Substitutions in an antibody Fv against a winged helix-turn-helix regulator

The target is a winged helix-turn-helix transcriptional regulator from Candidatus Methanarcanum hacksteinii.

Target sequence: MELPATRSIHEGLDFEIVNKMESNPKITRTELASDLGVAESTISNHISSLIADGYIAREGSKKTGVWVILRK

Starting Fv, with VH and VL each numbered sequentially: VH: EVQLVESGGGLVQPGGSLRLSCAASGFTLSNYWTHWVRQAPGKGLEWVGLIIRSIGKTIYDPKFQDRATISADNSKNTAYLQMNSLRAEDTAVYYCARHLSGRFDYWGQGTLVTVSS VL: DIQMTQSPSSLSASVGDRVTITCRASRDILDLLNWYQQKPGKAPKVLIYYADQLEEGVPSRFSGSGSGTDYTLTISSLQPEDFATYYCLQTFETSVTFGQGTKVEIK

The predicted pose of the binder on its target:
Amino acid sequence: MELPATRSIHEGLDFEIVNKMESNPKITRTELASDLGVAESTISNHISSLIADGYIAREGSKKTGVWVILRK
Amino acid sequence: EVQLVESGGGLVQPGGSLRLSCAASGFTLSNYWTHWVRQAPGKGLEWVGLIIRSIGKTIYDPKFQDRATISADNSKNTAYLQMNSLRAEDTAVYYCARHLSGRFDYWGQGTLVTVSS
Amino acid sequence: DIQMTQSPSSLSASVGDRVTITCRASRDILDLLNWYQQKPGKAPKVLIYYADQLEEGVPSRFSGSGSGTDYTLTISSLQPEDFATYYCLQTFETSVTFGQGTKVEIK
């Protein structure tokens, strides 16, 4: 998907995931699943989609990486 | 009609510098991420880095972090890769590629950089 | 840094053969895996993205599968034009990583 000049995530699980990542860039998928009351596989599917669509990125250079918000 | 054309390759001495260009046509470069990928003769593909226009960020493979700079000029619809402190092992064909929805859907033809004394 | 290991490094096969190439990531990449084809003297061309999505215009004899750390590219019936080198690429991290490549030669 092309990266549009403007867009935002305003509601829903994607919104909650992105907010959690913004507040805690090192948050794990397990923590997201626990915090948001959903299965870890659900978190993984949303994260995969968010990365593929250009909303977030995983910046990993060490043992642990961080989440970067590219669009909101 | 989408096209990317790399230029600026050539023969460079060790320790030298070079700026490569990636001219885009048929689309607006700043609406996409642009990657640089290189390939030494007879070897595999090696990612150099990217520019993400939406957050004004460049990201590099750690091995190039200290000596590569990726930039873009929107008025010329062109991205750039500046490489400094060149070594023989930097001899490669350098490609730029457009990022679309999780993949590199268009690549340029490549420009050859040869680092030799 | 996520390492991508392709297997095999090279293979020879006959026209009509089923060919499989594997790619292993050093950790889970959430299906964010591409397959590229490169012919001598040419830029790479994407075949598959998101592990199993066929790029428009790519023949249906190409398919992708796998999840987690283990991914496979399959060519169901090898054609003469499929002589090329194939690369996987992880796009889970912004520091993307190519596999080392698999050269497919036609007997």

Every structure and binding outcome here comes from computation rather than experiment.

Round 1 combines VH Y32W with VL L32F, F92Y and E93G. Following these substitutions, the complex shows greatly impaired predicted binding. Beforehand, VL Leu32 rests against target Ile51 and Ala52, VL Phe92 against target Ile51, Arg58 and Trp67, and VL Glu93 against target Arg58 and Gly60, while VH Tyr32 grazes target Glu2. The variant cannot be placed reliably, and no single change can be blamed.

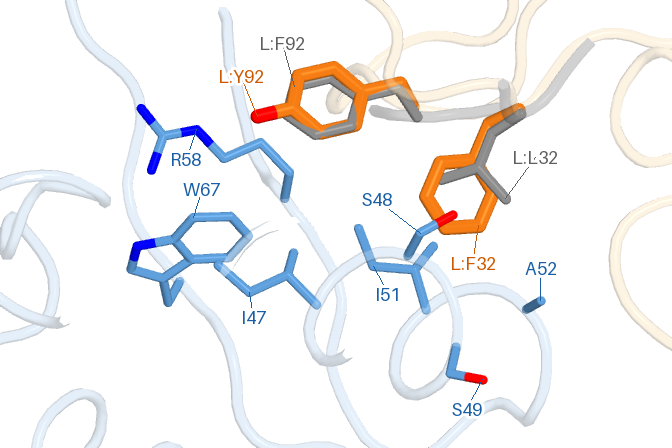
VL L32F and F92Y overlaid on the earlier pose near target Ile51, Ala52, Arg58 and Trp67, with old side chains gray, new ones orange and target residues blue. Only one of the repeated predictions is pictured each time, with dashes for its possible hydrogen bonds; only those that persist from model to model count as bonds in the text.

Round 2 tries VH I55V and L100N with VL T91V and E93S. Taken together, they appear to strongly disfavor modelled binding. VH Ile55 and VL Thr91 make only light contacts, but VH Leu100 lies against target Met1, a nonpolar partner that may suit asparagine poorly. VL Glu93 is also replaced again. Without a dependable structure, the cause stays open.

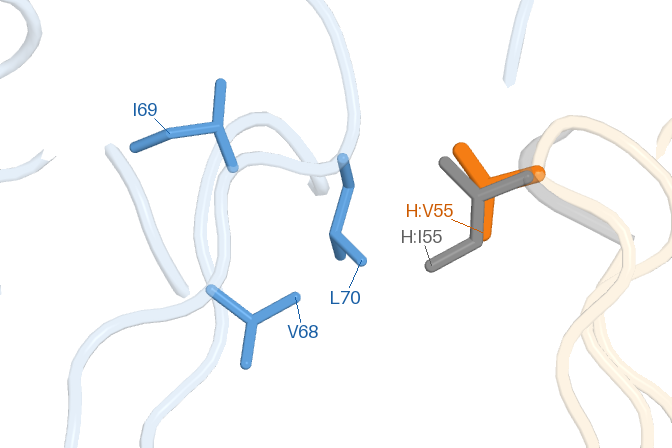
VH I55V overlaid on the earlier pose beside target Val68, Ile69 and Leu70.

In round 3, VL D28Y probably leaves the binder holding the target less tightly, according to the prediction. This CDR-L1 aspartate forms a salt bridge with target Arg29, which tyrosine only brushes. The ring seems a poor exchange for the charge.

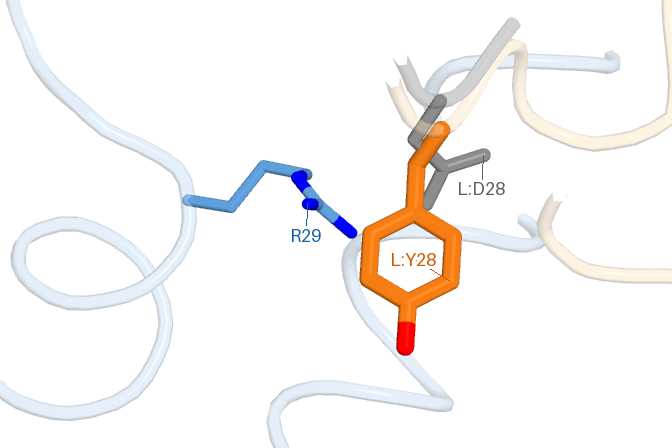
VL D28Y beside target Arg29.

Following VH S101M in round 4, predicted binding is impaired. The CDR-H3 serine lightly touches target Met1 and Ala52, and with methionine the binding arrangement becomes uncertain. There may be too little room for a long side chain.

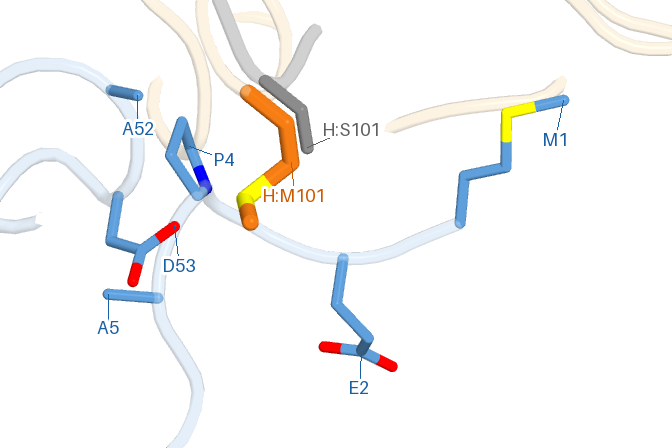
VH S101M near target Met1, Glu2, Pro4 and Ala52.

Round 5 brings VL D31A, F92W, T94A and S95P. As a group, they appear to disfavor computed binding heavily, and no reliable complex emerges. VL Asp31 and Ser95 have little or no target contact, whereas VL Thr94 makes a backbone-to-backbone hydrogen bond with target Arg58. A neighboring proline could distort that pairing, or tryptophan could overfill the site of VL Phe92, but neither is tested alone.

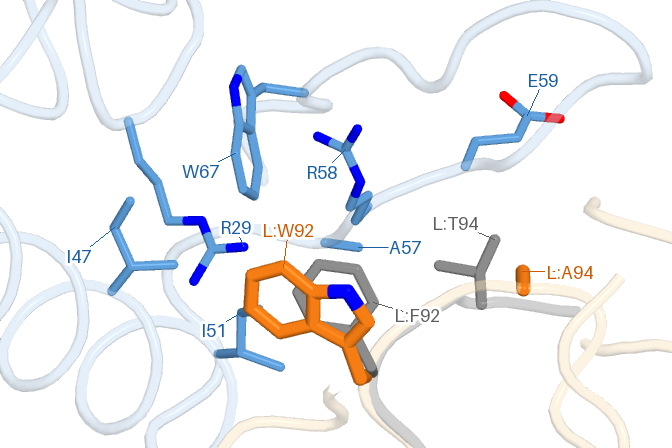
VL F92W and T94A near target Ile51, Arg58 and Trp67.

In round 6, VL E93Y is expected to leave the binder attached far less tightly. The CDR-L3 glutamate sits against Arg58 and Gly60 on a target strand, while the tyrosine variant has no trustworthy placement. Either added bulk or lost negative charge near the arginine could be responsible.

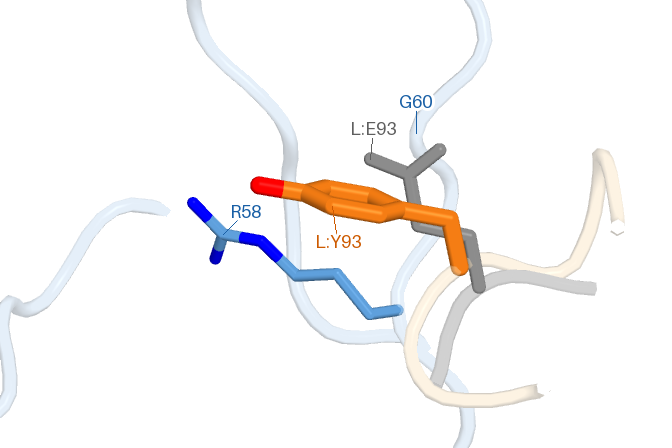
VL E93Y beside target Arg58 and Gly60.

Following VL E93T in round 7, the complex shows severely impaired predicted binding, again without a settled geometry. Since a small side chain fares poorly too, losing the acid near target Arg58 is a likelier explanation than bulk. The starting Fv is still the working design.

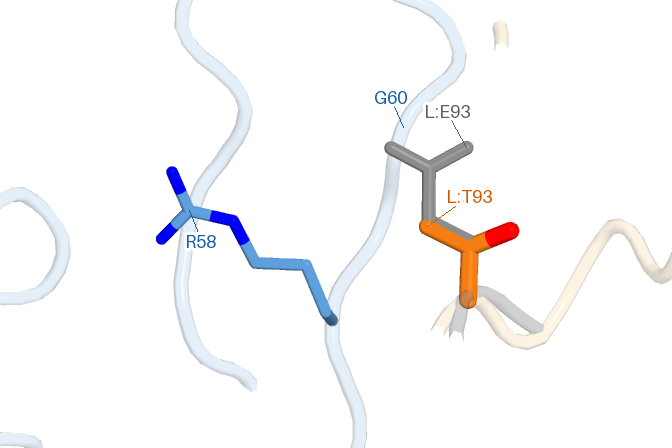
VL E93T beside target Arg58 and Gly60.

Round 8 tests VH S101T. Taken on its own, it appears to favor binding in the model. Where serine grazes target Met1 and Ala52, threonine grazes target Pro4, Ala52 and Asp53. An extra methyl group may fit where methionine does not, though such faint contacts hardly explain the gain. The substitution enters the working design.

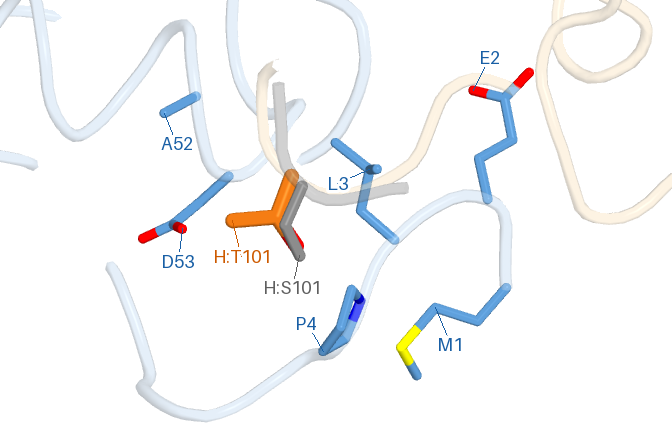
VH S101T near target Met1, Pro4, Ala52 and Asp53.

In round 9, VL T94I probably tightens binding, as modelled. The backbone hydrogen bond with target Arg58 persists, and isoleucine adds side-chain contact with target Ala57 and Glu59. The larger nonpolar group seems to cover more of the strand without disturbing the main-chain pairing. It is carried forward.

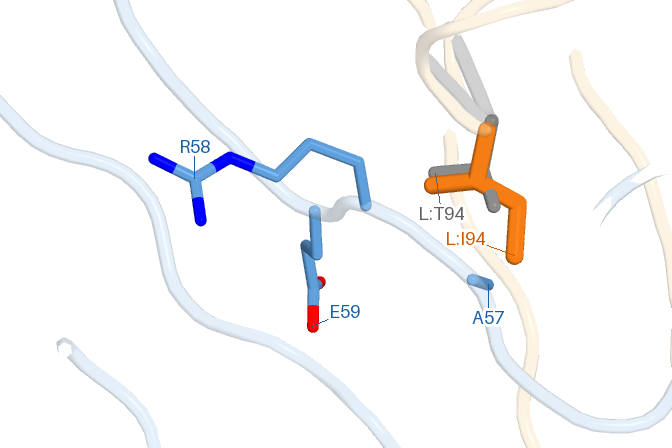
VL T94I along target Ala57, Arg58 and Glu59.

Following VH K57Y in round 10, the complex shows improved predicted binding. The CDR-H2 lysine's salt bridge with target Glu59 gives way to a tyrosine that both hydrogen-bonds to that residue and lies against it. VH Ile52 and Ile55 also settle onto target Leu70, and VH Ile59 onto target Glu59. This broader packing plausibly outweighs the lost charge pair, and the tyrosine is kept.

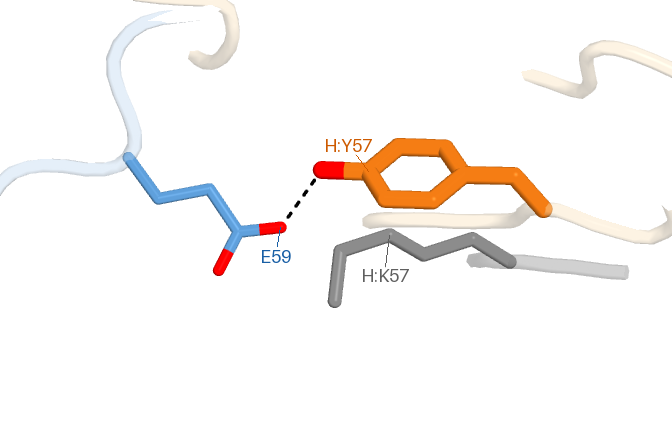
VH K57Y beside target Glu59.

Round 11 tests VL E93D, which by itself appears binding-neutral in the prediction. In the current working design, the glutamate only skims target Arg58 and Gly60. Aspartate makes a salt bridge to the former and a hydrogen bond to the backbone of the latter. However, VL Arg27 now approaches target Arg29, and their repulsion may offset the gain. Glutamate stays.

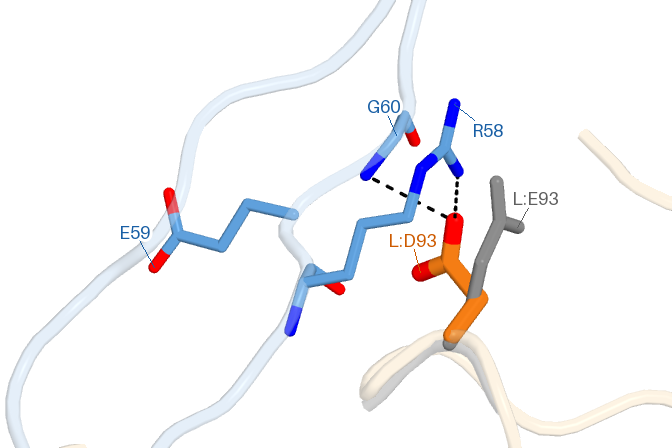
VL E93D beside target Arg58, Glu59 and Gly60.

In round 12, the reversion VH T101S probably leaves modelled binding about as tight. Threonine's light contacts with target Met1, Glu2, Pro4, Ala52 and Asp53 shrink to Glu2 and Ala52. Its earlier advantage thus seems to depend on the surrounding interface. The working design retains threonine.

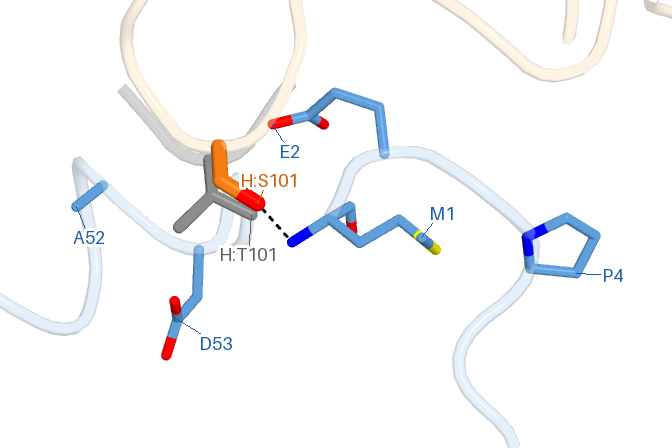
VH T101S near target Glu2, Pro4, Ala52 and Asp53.

Round 13 combines VH H99R and F104L with VL E93D and S95R. Following these substitutions, predicted binding improves, and all four are kept. VL Asp93 again bonds to target Arg58 and Gly60. VH Arg99 and VL Arg95 newly brush target Ile51 and Gly60, respectively, while VH position 104 still has no steady contact. Elsewhere, VH Val2 and Phe27 meet target Met1, VH Tyr32 hydrogen-bonds to the backbone of target Glu2, and VH Tyr57 loses its packing against target Glu59. Because VL E93D alone is neutral, the gain presumably needs at least one of its companions.

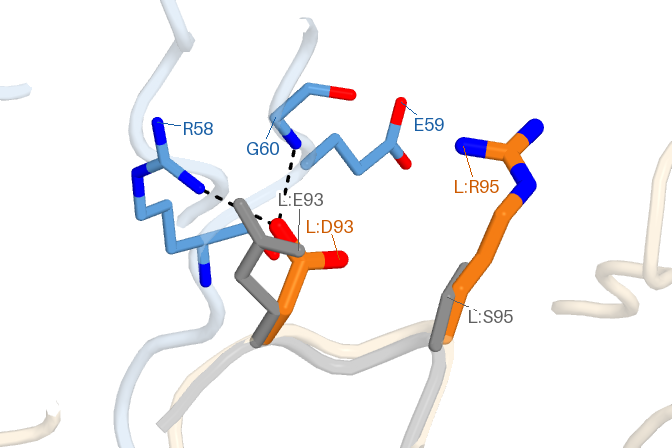
VL E93D and S95R beside target Arg58, Glu59 and Gly60.

Round 14 tests VL F92R. On its own, it appears to strongly disfavor computed binding. Phenylalanine nestles among target Ile51, Arg58 and Trp67, whereas the arginine variant cannot be positioned with confidence. A positive charge is likely unwelcome in a largely hydrophobic site bordered by another arginine.

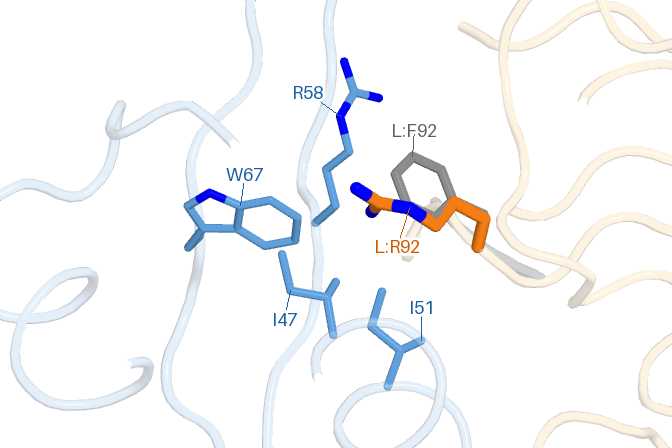
VL F92R overlaid on the earlier pose among target Ile47, Ile51, Arg58 and Trp67.

In round 15, VL I94F is predicted to leave the binder holding on far less tightly. Phenylalanine keeps the backbone bond to target Arg58 and reaches target Val68, but no longer packs against that arginine. VH Val2 and Phe27 lose target Met1, and VH Tyr32 loses target Pro4, although VH Asn31 gains target Leu3 and VH Arg99 bonds to the backbone of target Ile51. The ring may shift the whole Fv, but the contacts do not fully explain so large a drop. Isoleucine stays.

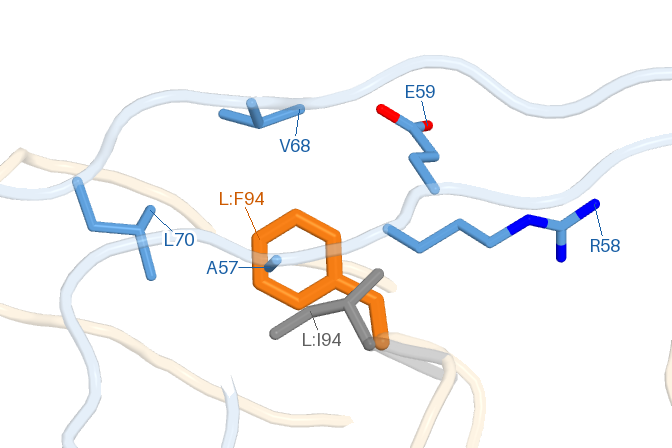
VL I94F near target Ala57, Arg58, Glu59 and Val68.

Following VH W33N in round 16, modelled binding is impaired. The CDR-H1 tryptophan covers target Gly54 and Leu70, while asparagine merely grazes target Met1. VH Val2 loses its contact with target Met1, and VH Leu100 and Thr101 lose theirs with target Glu2. A new hydrogen bond from VH Ser54 to the backbone of target Leu70 and a salt bridge from VL Arg95 to target Glu59 apparently cannot compensate. Tryptophan stays.

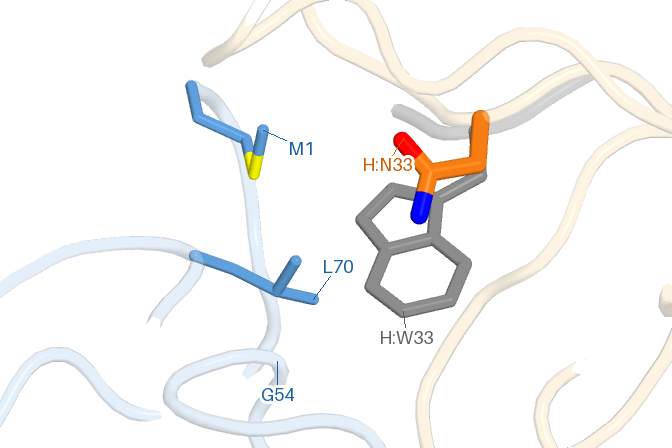
VH W33N near target Met1, Gly54 and Leu70.

The best design overall is the working design from round 13, predicted to bind far better than the start and with a confidently modelled interface. It carries VH K57Y, H99R, S101T and F104L, and VL E93D, T94I and S95R.

Final sequence: VH: EVQLVESGGGLVQPGGSLRLSCAASGFTLSNYWTHWVRQAPGKGLEWVGLIIRSIGYTIYDPKFQDRATISADNSKNTAYLQMNSLRAEDTAVYYCARRLTGRLDYWGQGTLVTVSS VL: DIQMTQSPSSLSASVGDRVTITCRASRDILDLLNWYQQKPGKAPKVLIYYADQLEEGVPSRFSGSGSGTDYTLTISSLQPEDFATYYCLQTFDIRVTFGQGTKVEIK

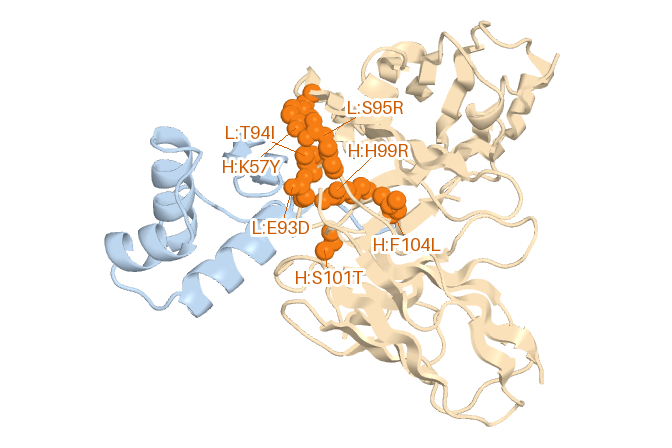
The final complex, with the target pale blue, the binder pale orange and side chains that differ from the start as orange spheres.

Against this target, the predictions favor a CDR-L3 closely fitted to the strand from Ala57 to Gly60. That means phenylalanine at VL 92 against target Ile51, Arg58 and Trp67, either acidic residue at VL 93 beside target Arg58, and a medium-sized hydrophobe such as isoleucine at VL 94, with its backbone hydrogen bond intact. They also favor an acid at VL 28 facing target Arg29. VL Leu30, Leu32 and Tyr50 line the target helix around Ser48, though none is varied alone.

In VH, they favor tryptophan at 33 over target Leu70, tyrosine at 57 against target Glu59, and a small hydroxyl side chain at 101. In the final model, VH also holds the target's N-terminus, with VH Thr101 hydrogen-bonded and VH Arg103 salt-bridged to target Glu2.

The predictions argue against removing the acids at VL 28 and 93, placing a positive charge at VL 92, putting bulky side chains at VL 94 or VH 101, and trading the ring at VH 33 for a small polar group. A new salt bridge does not by itself signal a better design, so each substitution is best judged with the contacts it gains and loses elsewhere.